Binder design against a bacterial globin

The target is a bacterial globin.

Target sequence: MSQTLFETMGGLPVLQRVHKIFYDKVYAHAWLKQFFAGHDQKAIEDRQTSFMAEKMGGPAAYTGKDIKMVHEAMYITPELFDLRNDLLEQSLQEAGLDEALRVRWLRIDNAFRKQIVKDSVESMYDNDWKYKKPIIIPKPAESERETPADR

Starting binder sequence: SLEEQIEELKAELAEMVAEETGESSDEIKERLKEALESEGFEPDEAYAILSFLAEFGAKAVKQFLKSN

Computed backbone of the complex, before any changes:
């Protein structure tokens, strides 16, 4: 009865498929891709897959950077979070997850909106931690820049 | 078991917060339980939430509890 969420979602093959589709979209998106400049897409996919697998009760193999430190440095606005959320929802659909599973995955992802989203640039300096240079990526011009995949 | 893992995570998070605030670890565990129930998370979802909170540390746990 008590399966882990990892098993319920379909394990590593499903998580890998979702993240491949998701990061294909992220790396093609004129705004989101800038947060990943200099980072190999496959490496990011693998780290996110390992992280989510562990958090969903699967294998404990995540060895990436401290998630708290990474997110505290990024200026993630409500608009950016919503954009990422839309791409994730699309990716879950394209990966073939039924609606019930998509809703559950998105609920987990959205549970930390308040911890990740910043209301103002000034809030980046309410950080008595290690970061002194926030990562602020302005929204690019609304005209299509690189590919139609931004849609 | 999933139930055992959930209890272990709640204990870990509660101890983390109790160390910083001086509050009772048992009271913090109860508040975590109540917050998760008020959000309607299934046990496997609750595990994921607690696992995420552990990555963000005591500040995130306090924010989560304060919101609930």
């Amino acid at each position: 009865m008590s399966q882990t969420l990892f098993e319920t979602m379909g394990g590593l093959p499903v998580l890998q498929r979702v993240h491949k589709i998701f990061y294909d979209k992220v790396y093609a998106h004129a705004w989101l891709k800038q947060f990943f400049a200099g980072h190999d897409q496959k490496a990011i996919e693998d780290r996110q897959t390992s992280f989510m697998a562990e958090k969903m009760g699967g294998p404990a193999a995540y060895t990436g950077k401290d998630i708290k430190m990474v997110h505290e440095a990024m200026y993630i606005t409500p608009e950016l979070f919503d954009l990422r959320n839309d791409l994730l929802e699309q990716s879950l659909q394209e990966a073939g997850l039924d609606e019930a599973l998509r809703v559950r995955w998105l609920r987990i992802d959205n549970a930390f909106r308040k911890q990740i989203v910043k209301d103002s640039v000034e809030s980046m300096y309410d950080n008595d931690w290690k970061y002194k240079k926030p990562i602020i990526i302005p929204k690019p011009a609304e005209s299509e820049r690189e590919t139609p995949a931004d849609r | 078991s999933l139930e055992e893992q959930i209890e272990e995570l709640k204990a870990e998070l509660a101890e983390m917060v109790a160390e910083e605030t001086g509050e009772s670890s048992d009271e913090i565990k109860e508040r975590l339980k109540e917050a998760l129930e008020s959000e309607g998370f299934e046990p496997d979802e609750a595990y994921a939430i607690l696992s995420f909170l552990a990555e963000f540390g005591a500040k995130a746990v306090k924010q989560f509890l304060k919101s609930n």

All structures and outcomes here are computational predictions, and none has been measured.

Variant 1. The reference, meaning the best design so far, is initially the starting binder. In its helix 3, Y47 rests against the target's K55, M56 and G57, and F52 against F51, M52, K55, I108 and F112. After Y47V and F52H, does the binder bind more or less avidly? Prediction: Less avidly, it seems. The binder cannot be placed reliably on the target. A shorter residue at 47 and a more polar ring at 52 could each weaken nonpolar contact, but their effects cannot be separated.

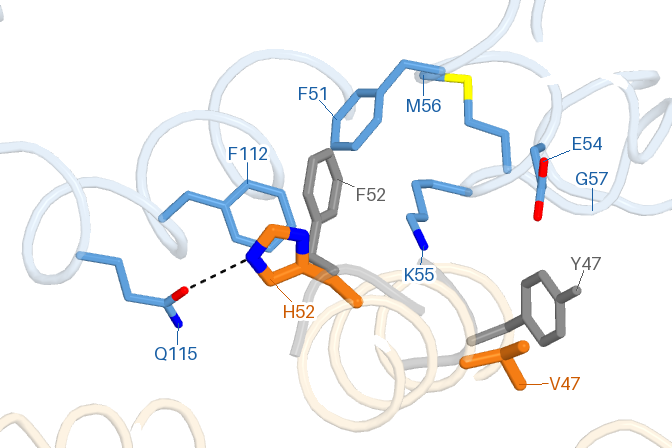
F52H and Y47V near the target's F51, K55, M56 and F112, with old side chains gray, new ones orange and target residues blue. Each close-up shows one of several predicted models, with close polar atoms joined by dashes; the text follows the consensus of the predictions, so the two can differ.

Variant 2. The binder's E45, in helix 3, forms salt bridges with the target's R104 and R107 and touches I108. What is the effect of E45S on binding? Prediction: Negative, and strongly so. No dependable binding arrangement emerges. Serine has neither glutamate's charge nor its reach, so it probably leaves the arginines without a partner.

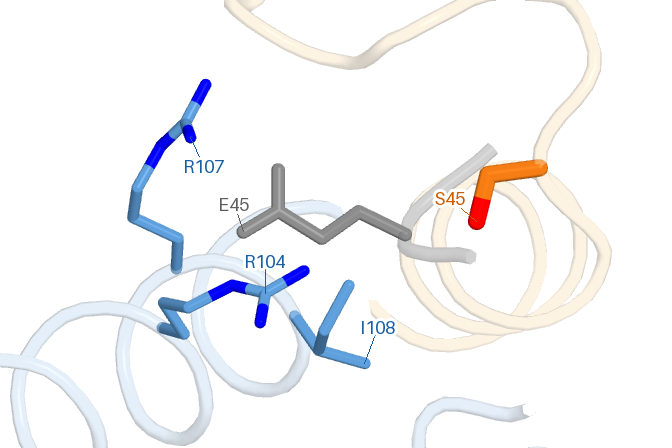
E45S, laid onto the earlier design's pose, with the target's R104, R107 and I108.

Variant 3. In binder helix 3, D44 touches the target's L5 and pairs with R104, while Y47 covers K55 through G57. How does the binder with D44T and Y47A compare with the reference? Prediction: It probably underperforms by a wide margin. Its position on the target becomes uncertain. Trimming the tyrosine while neutralizing the aspartate may remove too much support at once, though either edit could dominate.

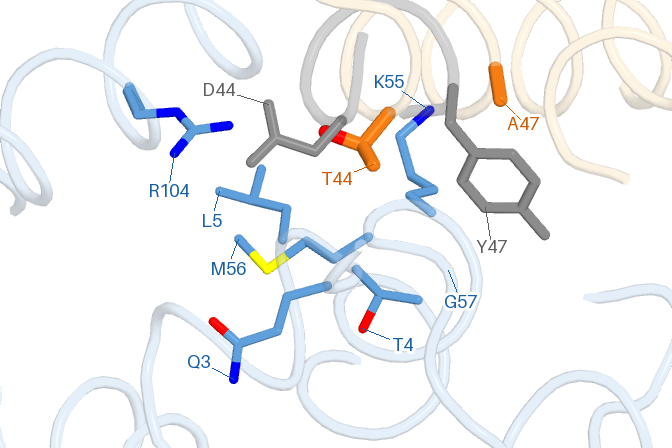
D44T and Y47A with the target's L5, R104, K55, M56 and G57.

Variant 4. After D44A alone, which replaces the binder's aspartate beside the target's L5 and R104, is binding more or less avid? Prediction: Less avid, it seems. Again the modelled placement is unreliable. Alanine cannot form the salt bridge and offers little surface to L5, so the loss may reflect size as well as charge.

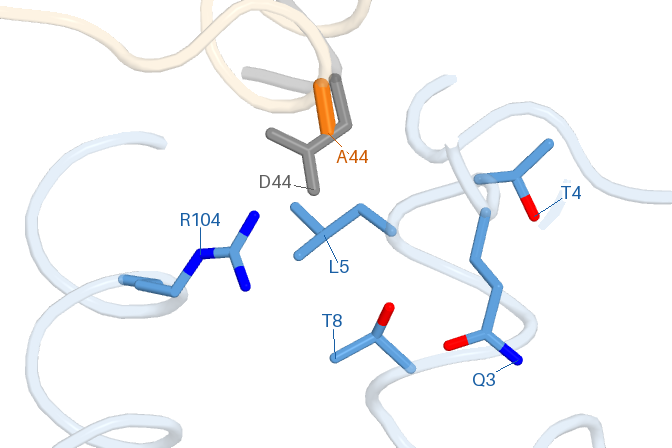
D44A with the target's T4, L5, T8 and R104.

Variant 5. E45Q puts an amide in place of the binder's carboxylate facing the target's R104 and R107. What is its effect on binding? Prediction: Negative. The complex has no trustworthy geometry, though the setback is smaller than with serine. Glutamine keeps the length and can form hydrogen bonds, which suggests that reach helps but the negative charge also matters.

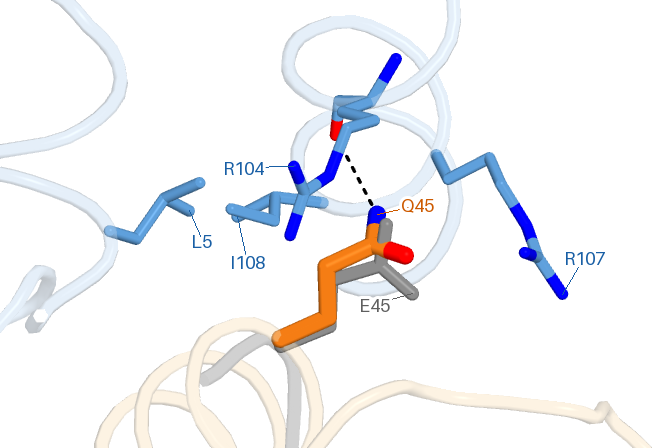
E45Q with the target's L5, R104, R107 and I108.

Variant 6. The binder's loop residue E42 only grazes the target's R104, and L53 in helix 3 leans on F112. How does the binder fare with E42K and L53F? Prediction: It probably matches the reference, which is kept. K42 brings a positive charge near R104, F53 just brushes A111 and Q115, and the binder's G40 loses its backbone hydrogen bond to R107. These changes seem tolerable together, perhaps because position 42 is peripheral and position 53 stays hydrophobic.

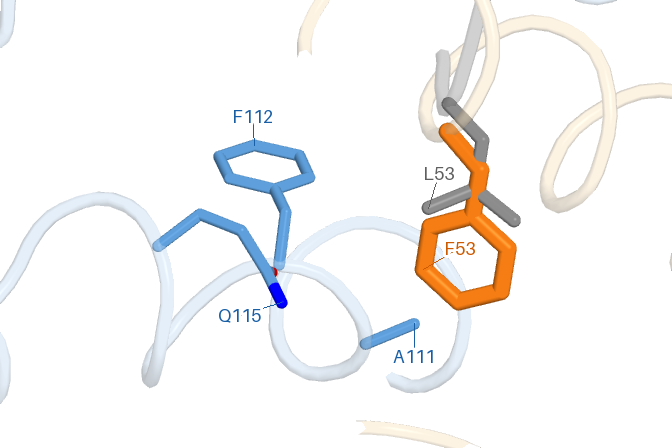
L53F with the target's A111, F112 and Q115.

Variant 7. In binder helix 3, I49 contacts the target's I108 and F112, which F52 also touches along with F51, M52 and K55. After I49G and F52W, does the binder bind more or less avidly? Prediction: Less avidly, it seems. No convincing placement is found. Glycine removes a hydrophobic side chain and can loosen a helix, while tryptophan may crowd the site; either could be responsible.

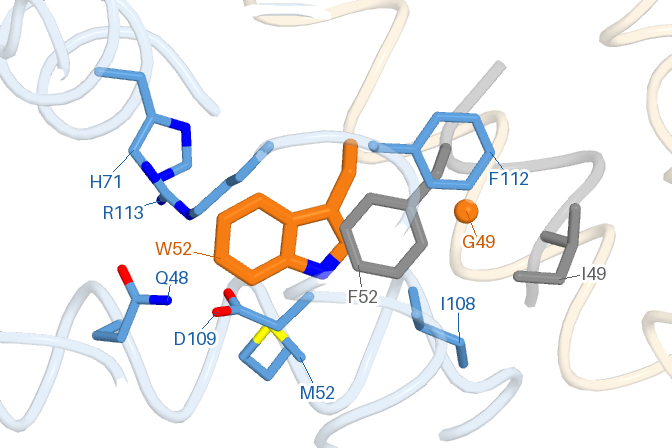
F52W and I49G with the target's M52, H71, I108 and F112.

Variant 8. F52I alone replaces the binder's ring amid the target's F51, M52, K55, I108 and F112. What is its effect on binding? Prediction: Positive, and this variant becomes the reference. I52 nestles against the target's K55, A111 and F112. The binder's F56 now reaches I116 and its E3 hydrogen-bonds to S2, although G40 loses its bond to R107 and E55 nears the like-charged D66. A compact hydrophobic side chain may let the helix seat better.

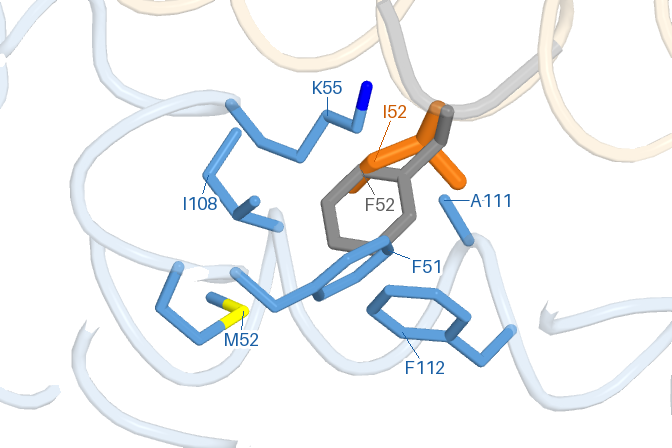
F52I with the target's F51, M52, K55, I108, A111 and F112.

Variant 9. The binder's E55, in helix 3, lies against the target's F51 and forms a salt bridge with K55, though the acidic E54 and D66 are close. How does E55P compare with the reference? Prediction: It probably underperforms badly. P55 makes only glancing contact with the target's K68, and the binder's Y47 leaves G57. New contacts elsewhere, including a backbone hydrogen bond from the binder's S51 to K55, do not compensate. Proline removes the salt bridge and probably distorts the helix.

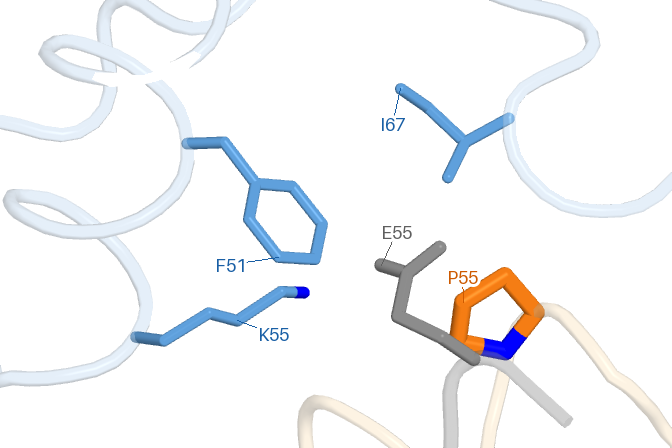
E55P with the target's F51, K55 and I67.

Variant 10. L2, in binder helix 1, touches the target's S2. After L2Y, is binding more or less avid? Prediction: Less avid, it seems. Y2 skims the target's T4, L5, M56 and G57. Meanwhile the binder's E3 loses its hydrogen bond to S2, E45 leaves I108 and Y47 leaves G57. The larger ring may nudge the binder out of position without making firm contacts itself.

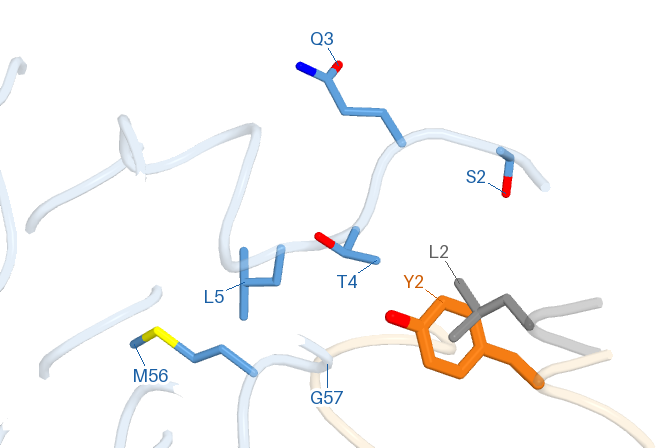
L2Y with the target's S2, T4, L5, M56 and G57.

Variant 11. In binder helix 4, A60 touches the target's Q115, while K62 has no persistent partner on the target. What do A60G and K62R do to binding? Prediction: Positive, and both edits are carried forward. G60 makes a backbone hydrogen bond to Q115, and R62 stays off the target. The binder's I49 and L53 gain contact with F112, and I52 with F51, while contacts with S2 and between A48 and I108 lapse. Removing a methyl group may allow a closer approach, but neither edit is tested alone.

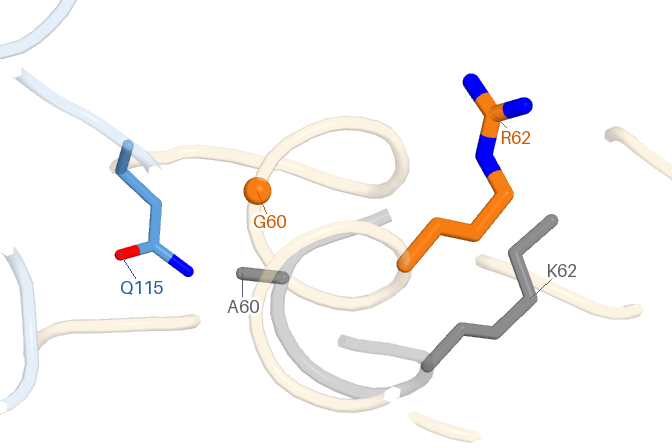
A60G and K62R with the target's Q115.

Variant 12. The binder's S24 sits in a loop and makes no lasting contact with the target. How does S24D compare with the reference? Prediction: It probably matches it, and the edit is not kept. D24 is likewise out of contact, as might be expected this far from the interface. The binder's A48 regains contact with the target's I108, to no evident benefit.

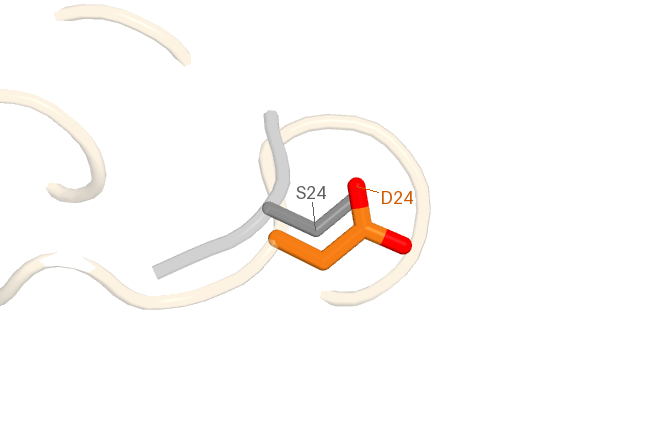
S24D, with no target residue near enough to be drawn.

Variant 13. Q63, in binder helix 4, rests against the target's Q115. After Q63I, does the binder bind more or less avidly? Prediction: More avidly, it seems, making this the new reference. I63 contacts both K114 and Q115, and the binder's Y47 regains the target's M56. Lysine and glutamine have polar tips but nonpolar stems, and isoleucine probably fits well against those stems.

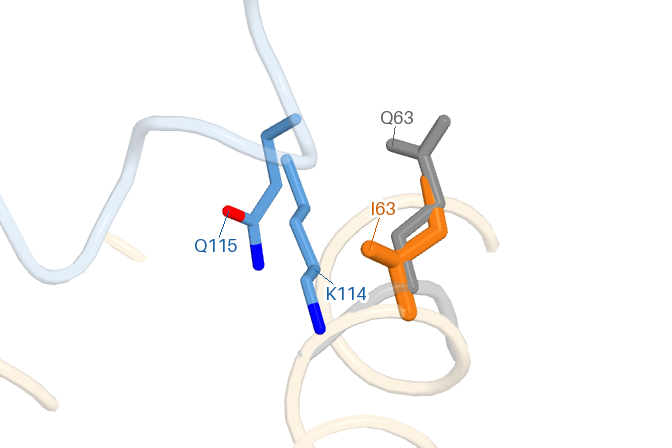
Q63I with the target's K114 and Q115.

Variant 14. L53 in binder helix 3 leans on the target's F112. What is the effect of L53N on binding? Prediction: Negative. N53 hydrogen-bonds to the target's Q115, and the binder's S51 to K55. However, the binder's I49 loses F112, I52 loses F51 and Y47 loses M56. The new polar bonds apparently do not repay the disruption of the hydrophobic cluster.

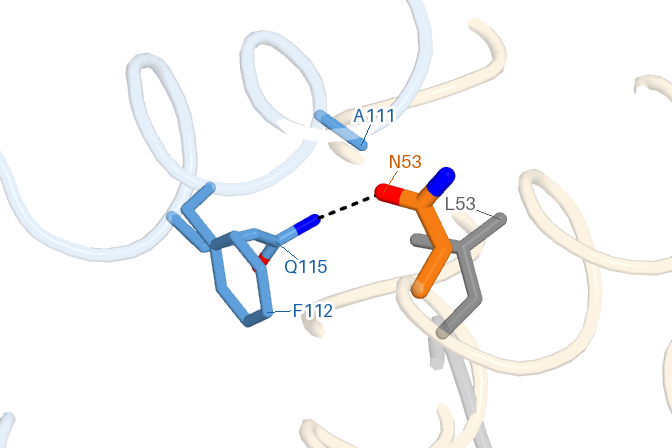
L53N with the target's A111, F112 and Q115.

Variant 15. In binder helix 3, E55 touches the target's F51 and pairs with K55, while F56 lies against F112, Q115 and I116. How does the binder fare with E55R and F56L? Prediction: It probably falls far short of the reference. R55 pairs with the target's E54 and touches Y62, but sits near the like-charged K55. L56 keeps F112 and Q115 and trades I116 for K68, and the binder's Y47 loses M56 and G57. Charge reversal is a plausible cause, though the loss of the ring may contribute.

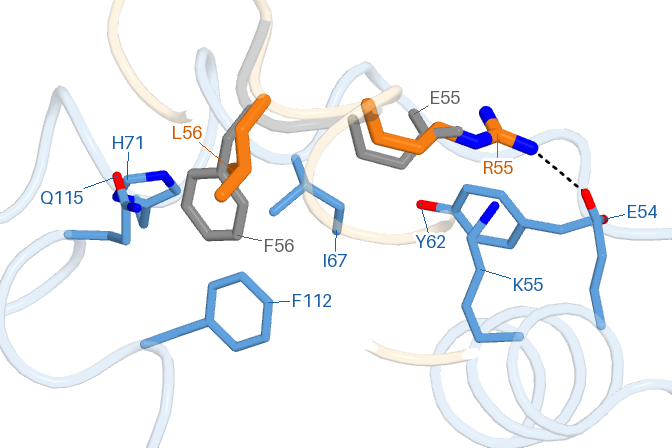
E55R and F56L with the target's E54, K55, Y62, F112 and Q115.

Variant 16. E39, in binder helix 2, makes a backbone hydrogen bond with the target's R107, and D44 meets L5 and R104. After E39Q and D44L, is binding more or less avid? Prediction: Apparently neither, so the reference stands. Q39 preserves the backbone bond, and L44 lies against the target's T4 and L5 with no salt bridge. The binder's E45 gives up its pairing with R107 but touches I108, and Y47 loses K55 and M56. Leucine's larger nonpolar surface may offset the missing charge in a way that alanine's could not, although the binder now differs elsewhere too.

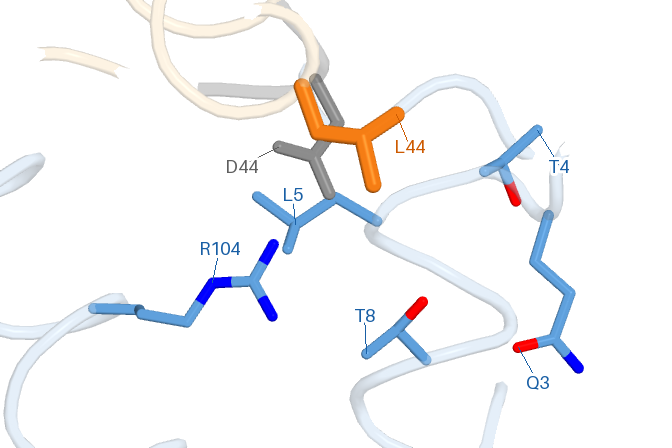
D44L with the target's T4, L5, T8 and R104.

Variant 17. The binder's E39 and the loop residue F41 both meet the target's R107, by a backbone hydrogen bond and by packing respectively. How do E39Y and F41Q affect binding? Prediction: Negative. Y39 keeps the bond and adds contact with R107 and A111, but Q41 has no stable target contact, and the binder's Y47 loses M56. Removing the ring that lay against the arginine may outweigh the gains, though the edits are not separated.

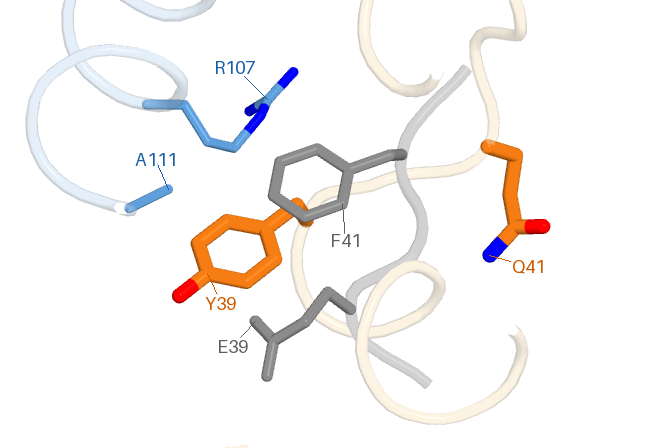
E39Y and F41Q with the target's R107 and A111.

Variant 18. The binder's Y47 spans the target's K55, M56 and G57, where a helix gives way to a loop. How does Y47Q compare with the reference? Prediction: It probably matches it, and tyrosine is retained. Q47 hydrogen-bonds to the backbone of K55 and G57. Exposed backbone suits an amide, so these bonds may stand in for the ring's packing.

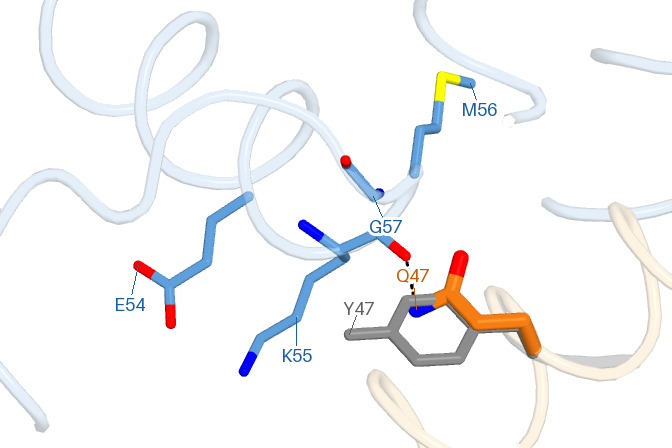
Y47Q with the target's E54, K55, M56 and G57.

Variant 19. I49, in binder helix 3, contacts the target's I108 and F112. After I49V, does the binder bind more or less avidly? Prediction: Apparently neither; binding looks unchanged, and isoleucine stays. V49 keeps the same partners, and the binder's E45 also touches I108. A slightly smaller branched side chain seems sufficient here.

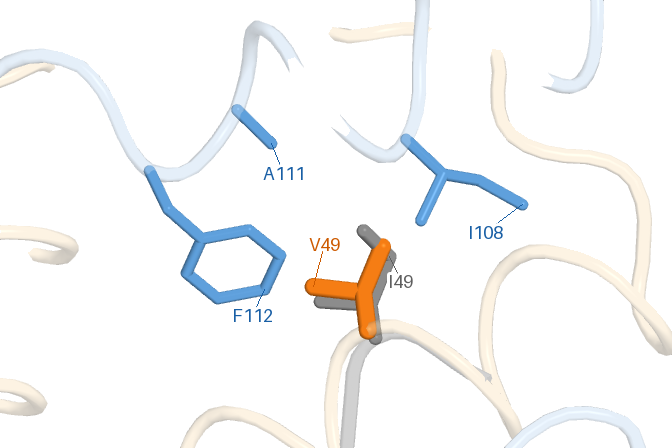
I49V with the target's I108, A111 and F112.

The best design overall is variant 13, which carries F52I, A60G, K62R and Q63I. It is predicted to bind far better than the starting binder, and its interface is modelled with confidence.

Final binder sequence: SLEEQIEELKAELAEMVAEETGESSDEIKERLKEALESEGFEPDEAYAILSILAEFGAKGVRIFLKSN

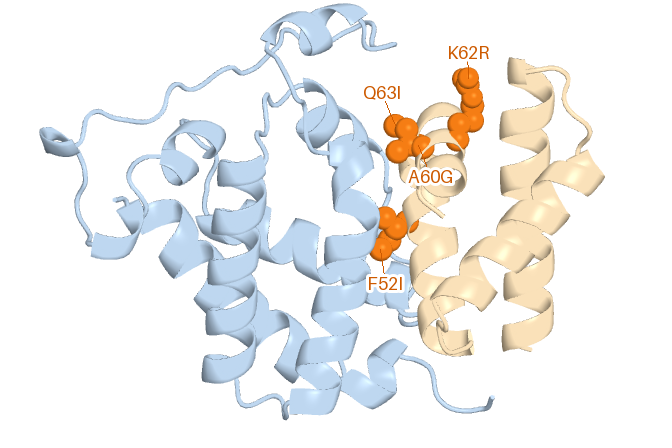
The whole final complex, with the target pale blue, the binder pale orange and side chains that differ from the start as orange spheres.

The predictions favor a binder whose helix 3 lays hydrophobic side chains across the target's F51, I108, F112 and I116. Binder position 49 accepts isoleucine or valine, and 52 does better with isoleucine than phenylalanine. Position 53 prefers to stay nonpolar, and the best design keeps phenylalanine at 56. In helix 4, isoleucine at 63 suits the target's K114 and Q115, and glycine at 60, tested only alongside K62R, offers its backbone to Q115.

Around this core, the predictions favor glutamate at binder position 45, facing the target's R104 and R107, and at 55, facing K55. Position 44 works with aspartate or, alongside E39Q, with leucine against the target's L5. Position 47 can meet the target's K55 through G57 with tyrosine's ring or glutamine's hydrogen bonds. The target's R107 is also met by the backbone of binder residue 39 and by F41, which seems worth keeping.

The predictions argue against neutralizing binder position 45, and against alanine at 44, asparagine at 53, proline at 55 and tyrosine at 2. With less certainty, because they come in paired edits, they also disfavor small residues at 47, glycine at 49, histidine or tryptophan at 52, and arginine at 55.